A binder for this Imm-5-like domain-containing protein from the Terrabacteria group faces a mixed chemical problem. The helical site places tryptophans and histidines among lysines and arginines, so a partner has to cover hydrophobic surface without leaving charged and polar groups stranded. The starting design is a 64-residue minibinder that approaches with two helices and a short tail.

Target sequence: MDLYFGELGAAFLETKKEDRTMDMNQFSLVKHDPEILKLLATTEHKAAAQWALDCLNRVLPVFEGKYPDEKIPMHAVQILKDWMNDKIPMWEARKYCWTVLKLARELEPQDKASCQIVRAASHCLATCHVPTHSEGTAMYAISAIQHLNREKSKADTIARMESERQWQMKRLLELREKSVSNAPVHP

Starting binder: QTREELLEKLEKELDKLFEMLEKKKKKGSSSHPNEDDPDNVGFSEKEWKRFNSLEDLFDEYLFQ

Predicted starting complex, target first:
Amino acid sequence: MDLYFGELGAAFLETKKEDRTMDMNQFSLVKHDPEILKLLATTEHKAAAQWALDCLNRVLPVFEGKYPDEKIPMHAVQILKDWMNDKIPMWEARKYCWTVLKLARELEPQDKASCQIVRAASHCLATCHVPTHSEGTAMYAISAIQHLNREKSKADTIARMESERQWQMKRLLELREKSVSNAPVHP
Amino acid sequence: QTREELLEKLEKELDKLFEMLEKKKKKGSSSHPNEDDPDNVGFSEKEWKRFNSLEDLFDEYLFQ
Repeated sequence: MDLYFGELGAAFLETKKEDRTMDMNQFSLVKHDPEILKLLATTEHKAAAQWALDCLNRVLPVFEGKYPDEKIPMHAVQILKDWMNDKIPMWEARKYCWTVLKLARELEPQDKASCQIVRAASHCLATCHVPTHSEGTAMYAISAIQHLNREKSKADTIARMESERQWQMKRLLELREKSVSNAPVHP
Repeated sequence: QTREELLEKLEKELDKLFEMLEKKKKKGSSSHPNEDDPDNVGFSEKEWKRFNSLEDLFDEYLFQ
């Protein structure tokens, strides 16, 4: 049974159809970057996970400063590192994503910037399963920056978002180059 | 209202799937030596596809 096109999927498509204009404008600014997705298709899995961590760490300190007692995002980071170091299997690591996403749900009505940081953390951990979740981390990190700068001019906010995307792209290319350079060489 | 109802249904289904995943972990303590049993390694491919689809829908609905 394909749940994507089942009853829940059909209801979601109807709702998205009604909101399409608003969501498309905000969504296209940071979501589904075709160049990044093409790069991730040939990026080694743990390089994609490291990229997600690096993108998340650009904004995670803002969350930790505001909510120093909320450890769920830090635990997600540590769980991903444990998977990257072969200490736990993917399915054990992946389970914590739901706990992280529930925290994002609790934050959304009152603190959208922090919500986006926690969404980035959930996608960061989900990268242990599917490498393209790392693009979600990158996107929500930029979305967090947008919300954090809502009192600045639109031009200043866009410049910060573009600068962060440039940094993210450079970092992905660096990590791809490192994993190719470290590949075993057979005589 | 419909949006909030869908989020509640999705949350319920996701909680159910994670409960199933936790049960598979617990079976690893049996006297049976077969630690590579698929029931001990988590979801099947089909279960993971369902989980990912539900999570993606929840994420899309939550943050519009």

Every structure and outcome here is a prediction, with no experimental measurement of affinity behind it. Each design makes one change to the parent, meaning the best binder so far.

Problem: In the binder's second helix, E60 touches target F12 and forms salt bridges with target K16 and K31. What does E60Y do?

Solution: The design ranks lower and is set aside. It has no reliable modelled placement, so its contacts are unknown. Losing the salt bridges may be costly in this particular pose.

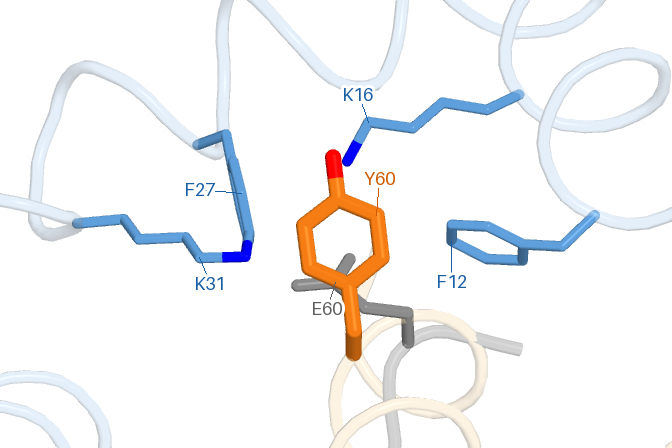
E60Y is overlaid on the parent's pose near F12, K16 and K31, with the old side chain gray, the new one orange and target residues blue. Each close-up shows one of several predicted models, with close polar atoms joined by dashes; some don't hold up in repeat predictions, and the text doesn't count them.

Problem: Binder F51, in the same helix, only grazes target R94. How does F51Y fare?

Solution: Predicted affinity falls, and the parent stays. The binding pose becomes uncertain. An added hydroxyl could be hard to accommodate here, but the one faint contact explains little.

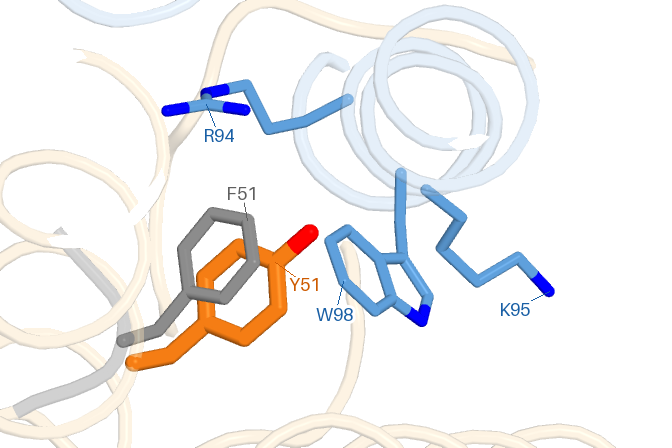
F51Y is shown in the parent's pose beside target R94, K95 and W98.

Problem: Binder L54, also in the second helix, makes marginal contact with target L8. What follows from L54V?

Solution: This design is inferior by the score and is dropped, with no dependable pose to inspect. Valine is shorter and less suited to helices than leucine, so the cost may lie within the binder's own fold.

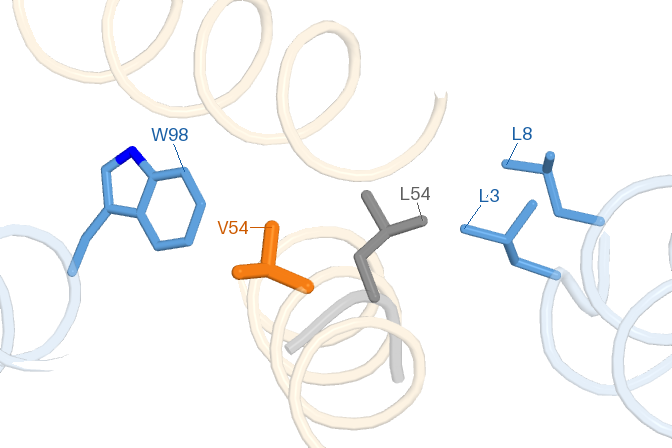
L54V is superimposed on the parent's pose near target L3, L8 and W98.

Problem: Next along that helix, binder E55 forms a salt bridge with target R94. What happens with E55Y?

Solution: The modelled interface improves, and this design becomes the parent. The tyrosine lies against target C97, L101 and H133 and hydrogen-bonds to target S122, including its backbone. The pose shifts, loosening contacts with target A11 and F12. A ring with a polar tip probably suits this partly hydrophobic pocket, enough to outweigh the lost ion pair.

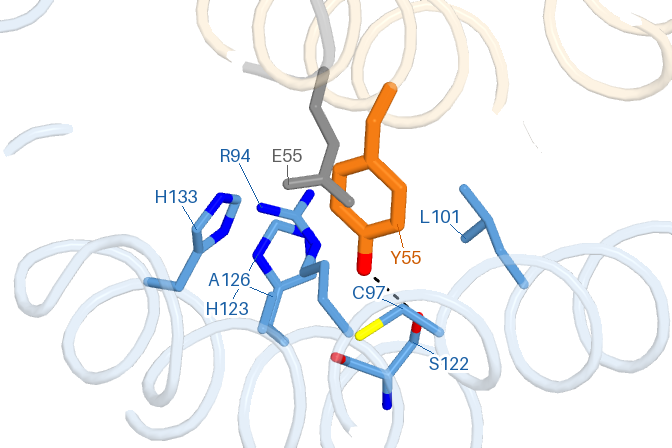
E55Y is shown among target R94, C97, L101, S122 and H133.

Problem: In the new parent, L6 of the binder's first helix has no lasting contact with the target. How does L6I compare?

Solution: It ranks higher and is carried forward. Isoleucine makes no steady contact either. Elsewhere, binder F63 gains target K112 and H147 and binder E11 gains target K102, while some other contacts lapse. The benefit is presumably indirect, perhaps through how the helices sit together.

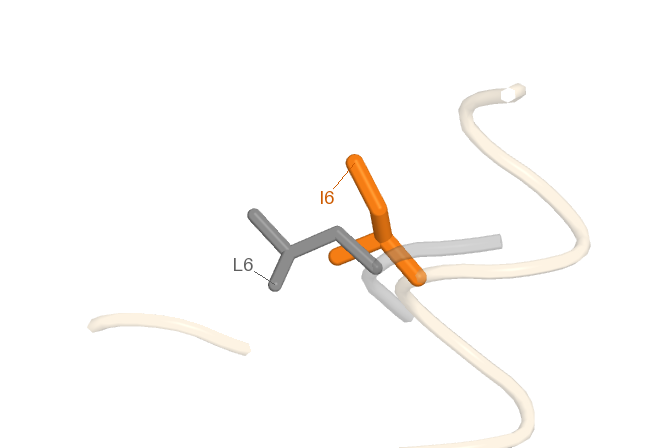
L6I is shown with no target residue close enough to draw.

Problem: Near the start of the first helix, binder R3 forms a salt bridge with target E108. What is the effect of R3W?

Solution: Predicted affinity falls sharply, so arginine stays. The variant cannot be placed with confidence. Tryptophan has no charge to offer the glutamate, which suggests that this ion pair helps secure the helix end.

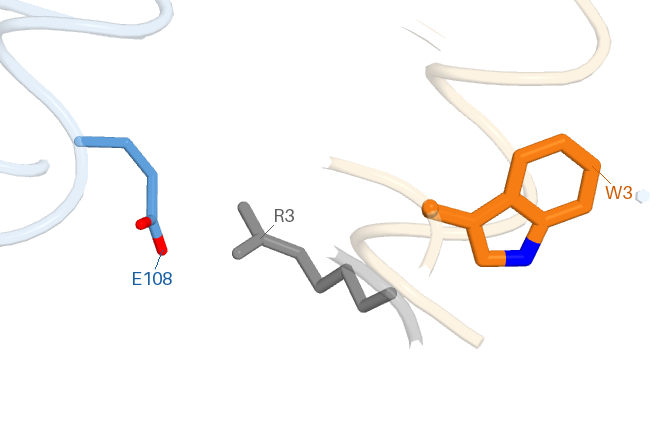
R3W is overlaid on the parent's pose beside target E108.

Problem: In the binder's tail, L62 nestles against target L101, A104, R105 and R119. Where does L62F leave the design?

Solution: The ranking is essentially unchanged, and leucine is kept. The pose shifts, with the ring resting on target R105 and E108, while binder F63 trades target K112 and Q116 for R119. The tail seems able to find a comparable arrangement around a larger hydrophobic residue.

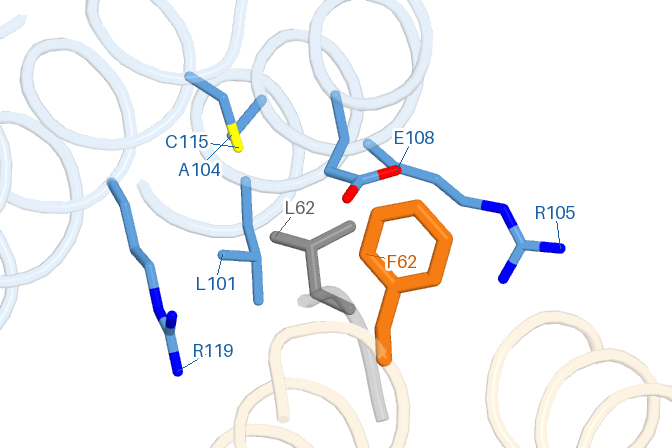
L62F is shown with target L101, A104, R105, E108 and R119.

Problem: Binder D15, in the first helix, hydrogen-bonds to target W98 and forms a salt bridge with target K102. What does D15T bring?

Solution: The modelled interface deteriorates, and the change is discarded. Threonine only brushes W98, the pose moves, and binder E11 also loses K102. A carboxylate can serve both the indole NH and the lysine, a double role that a neutral hydroxyl apparently cannot fill.

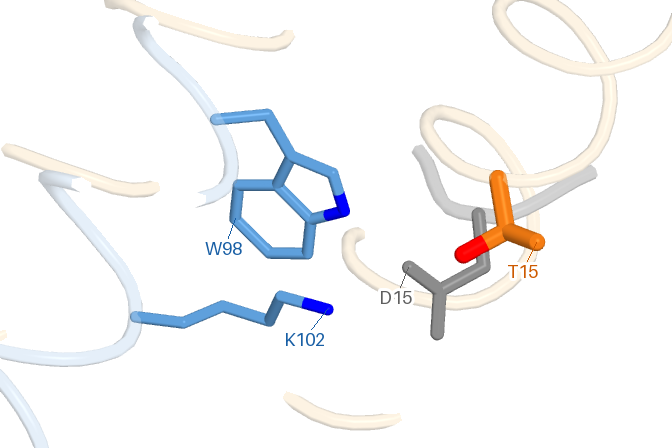
D15T is shown beside target W98 and K102.

Problem: One helical turn earlier, binder E11 rests against the same target W98 and K102. How does E11W do?

Solution: It ranks far lower and is rejected. No trustworthy pose emerges. The indole may crowd this spot, and it also removes a negative charge from a strongly basic neighborhood.

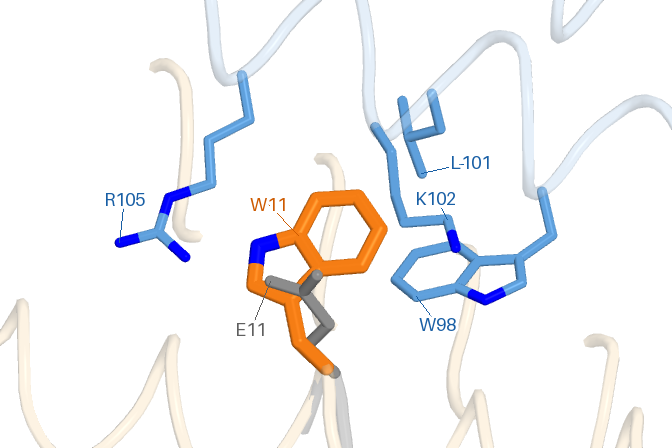
E11W is placed in the parent's pose among target W98, L101, K102 and R105.

Problem: Binder L14, in the first helix, also leans on target W98. What comes of L14A?

Solution: Predicted affinity falls, so leucine remains. Alanine still touches W98, but binder E11 no longer does, and new hydrogen bonds from the second helix fail to compensate. A methyl group probably covers too little of the broad indole.

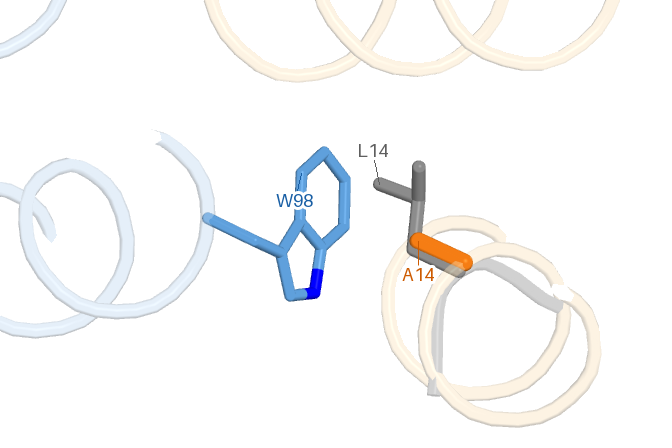
L14A is shown against target W98.

Problem: Binder Y55 contacts target C97, L101 and H133 and hydrogen-bonds to target S122. What does Y55F do in this pocket?

Solution: The design is inferior by the score, and tyrosine is retained. Phenylalanine keeps the ring contacts but loses the bond to S122. Since the residues differ only by a hydroxyl, that bond likely contributes, although contacts elsewhere also rearrange.

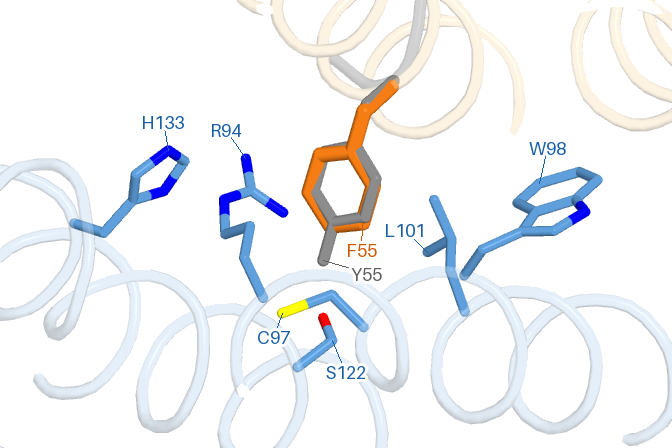
Y55F is shown with the parent overlaid on the new pose, near target C97, L101, S122 and H133.

Problem: Early in the second helix, binder W48 spans target M90, W91, R94 and H129. How does W48Y perform?

Solution: It ranks lower, leaving the parent in place. Tyrosine reaches W91 and H129 but misses M90 and R94. The pose shifts, and binder F63 loses target K112, Q116 and H147. The wider indole seems better able to cover this patch and steady the helix.

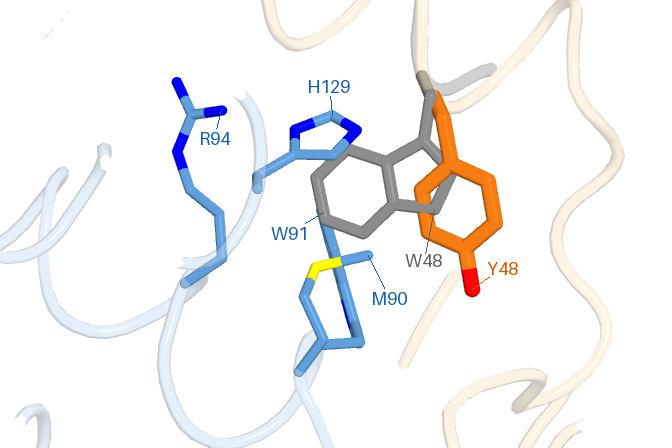
W48Y is shown among target M90, W91, R94 and H129.

Problem: Binder L7, in the first helix, lies along target R105. What is the result of L7I?

Solution: Predicted affinity drops steeply, and the change is abandoned. Isoleucine still touches R105, and the second helix even gains hydrogen bonds, so the contacts do not explain the loss. Branching next to the backbone might disturb the binder's internal fit.

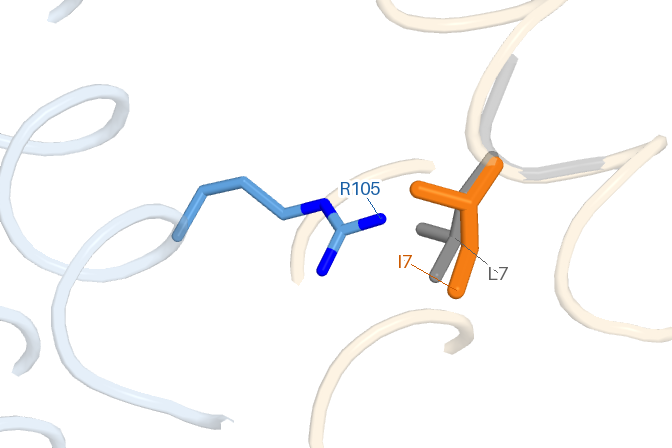
L7I is shown beside target R105, with the parent superimposed on the new pose.

Problem: Binder D59, in the second helix, touches target L101, forms a salt bridge and a backbone hydrogen bond with target R119, and hydrogen-bonds to target H123 and Y140. What happens with D59L?

Solution: This design is far inferior by the score, so aspartate stays. Its placement on the target is unresolved. Leucine has a similar branched outline but no polar atoms in its side chain, and would likely leave this cluster without a partner.

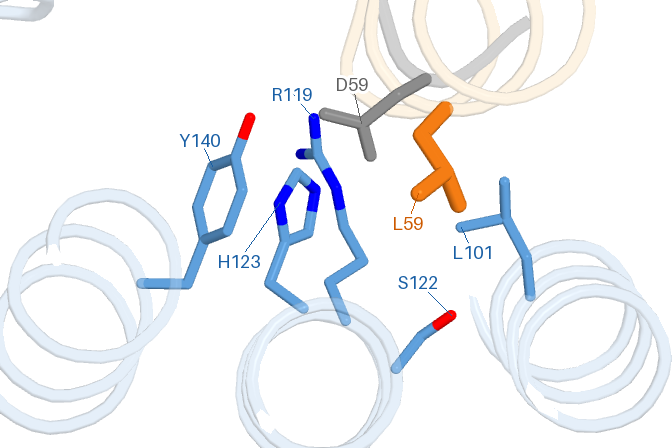
D59L is overlaid on the parent's pose among target L101, R119, H123 and Y140.

Problem: Binder E8, in the first helix, has no persistent partner on the target. What does E8D change?

Solution: Predicted affinity rises, and this design is the new parent. Aspartate forms a salt bridge with target R105, while binder F51 picks up target W98 and binder Y55 adds target H123. The charge is the same, so the shorter side chain probably holds it in a better position for the arginine.

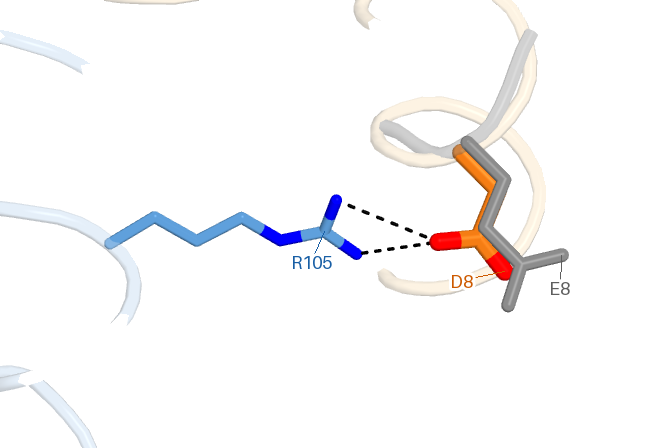
E8D is shown beside target R105.

Problem: Binder Y55 now touches target C97, L101, H123 and H133 and hydrogen-bonds to target S122. How does Y55Q compare?

Solution: It ranks much lower and is not kept. The prediction offers no credible pose. Glutamine can hydrogen-bond but lacks a ring. Together with the glutamate and phenylalanine results, this suggests that the pocket rewards aromatic bulk and a hydroxyl in combination.

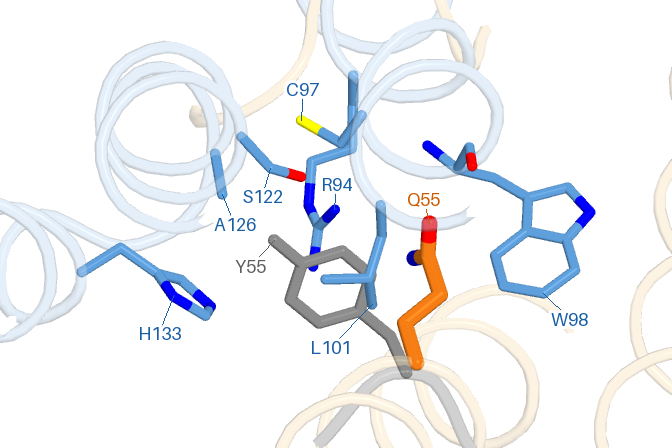
Y55Q is set into the parent's pose near target C97, L101, S122 and H133.

Problem: In the current parent, binder E60 makes only glancing contact with target K31. What does E60F do?

Solution: Predicted affinity is about level, and glutamate stays. The ring settles against target F12 and K16, while binder K25 loses target W91. Tyrosine ranked lower here, but on a parent in which E60 held salt bridges. With those gone, there may be less to lose, though the two rings were never compared on the same parent.

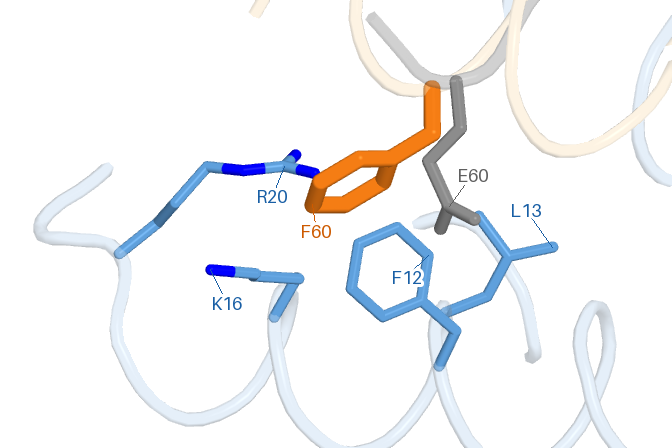
E60F is shown near target F12, L13, K16 and R20, with the parent overlaid on the new pose.

Problem: Late in the first helix, binder K25 touches target W91 and sits near the like charge of target K95. How does K25V fare?

Solution: The ranking hardly moves, so lysine is retained. Valine keeps the W91 contact and removes the charge, suggesting that any repulsion at this edge is minor or offset by something else.

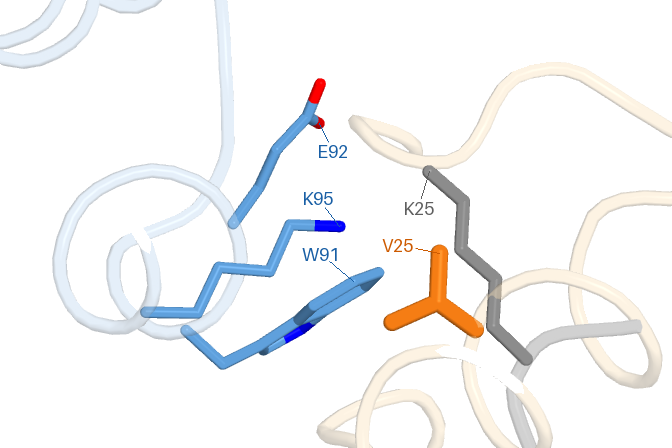
K25V is shown with target W91, E92 and K95.

The best design overall carries E55Y, L6I and E8D. It ranks far higher than the start, and its interface is predicted with confidence.

Final binder: QTREEILDKLEKELDKLFEMLEKKKKKGSSSHPNEDDPDNVGFSEKEWKRFNSLYDLFDEYLFQ

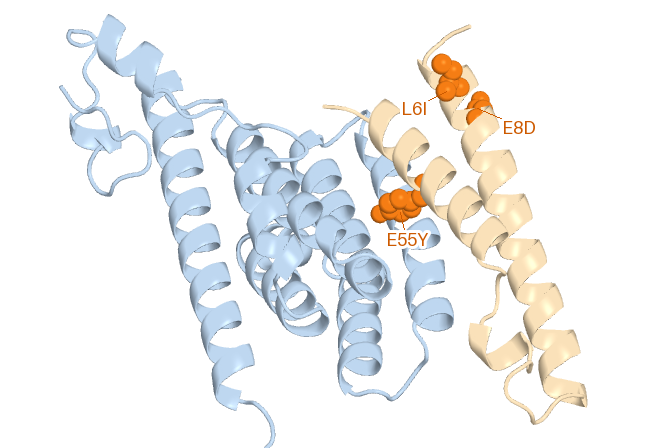
The final complex shows the target in pale blue and the binder in pale orange, with side chains that differ from the start as orange spheres.

The predictions favor a binder that combines hydrophobic cover with well-placed charges. On the first helix, that means L14 against target W98, with D8, E11 and D15 facing target R105 and K102, and R3 paired with target E108. On the second, it means a broad W48 over target W91 and R94, Y55 offering both ring and hydroxyl to the pocket at target L101 and S122, and D59 meeting target R119, H123 and Y140. Binder F18, F58 and F63 also contact the target, but their importance is untested.

The predictions argue against bulky or hydrophobic replacements for binder R3, E11 and D59, against threonine at 15, and against shrinking L14 or W48. Binder positions 25, 60 and 62 show some latitude. Elsewhere, even conservative changes deserve care: the modelled interface prefers isoleucine at binder position 6, but leucine at 7 and 54 and phenylalanine at 51.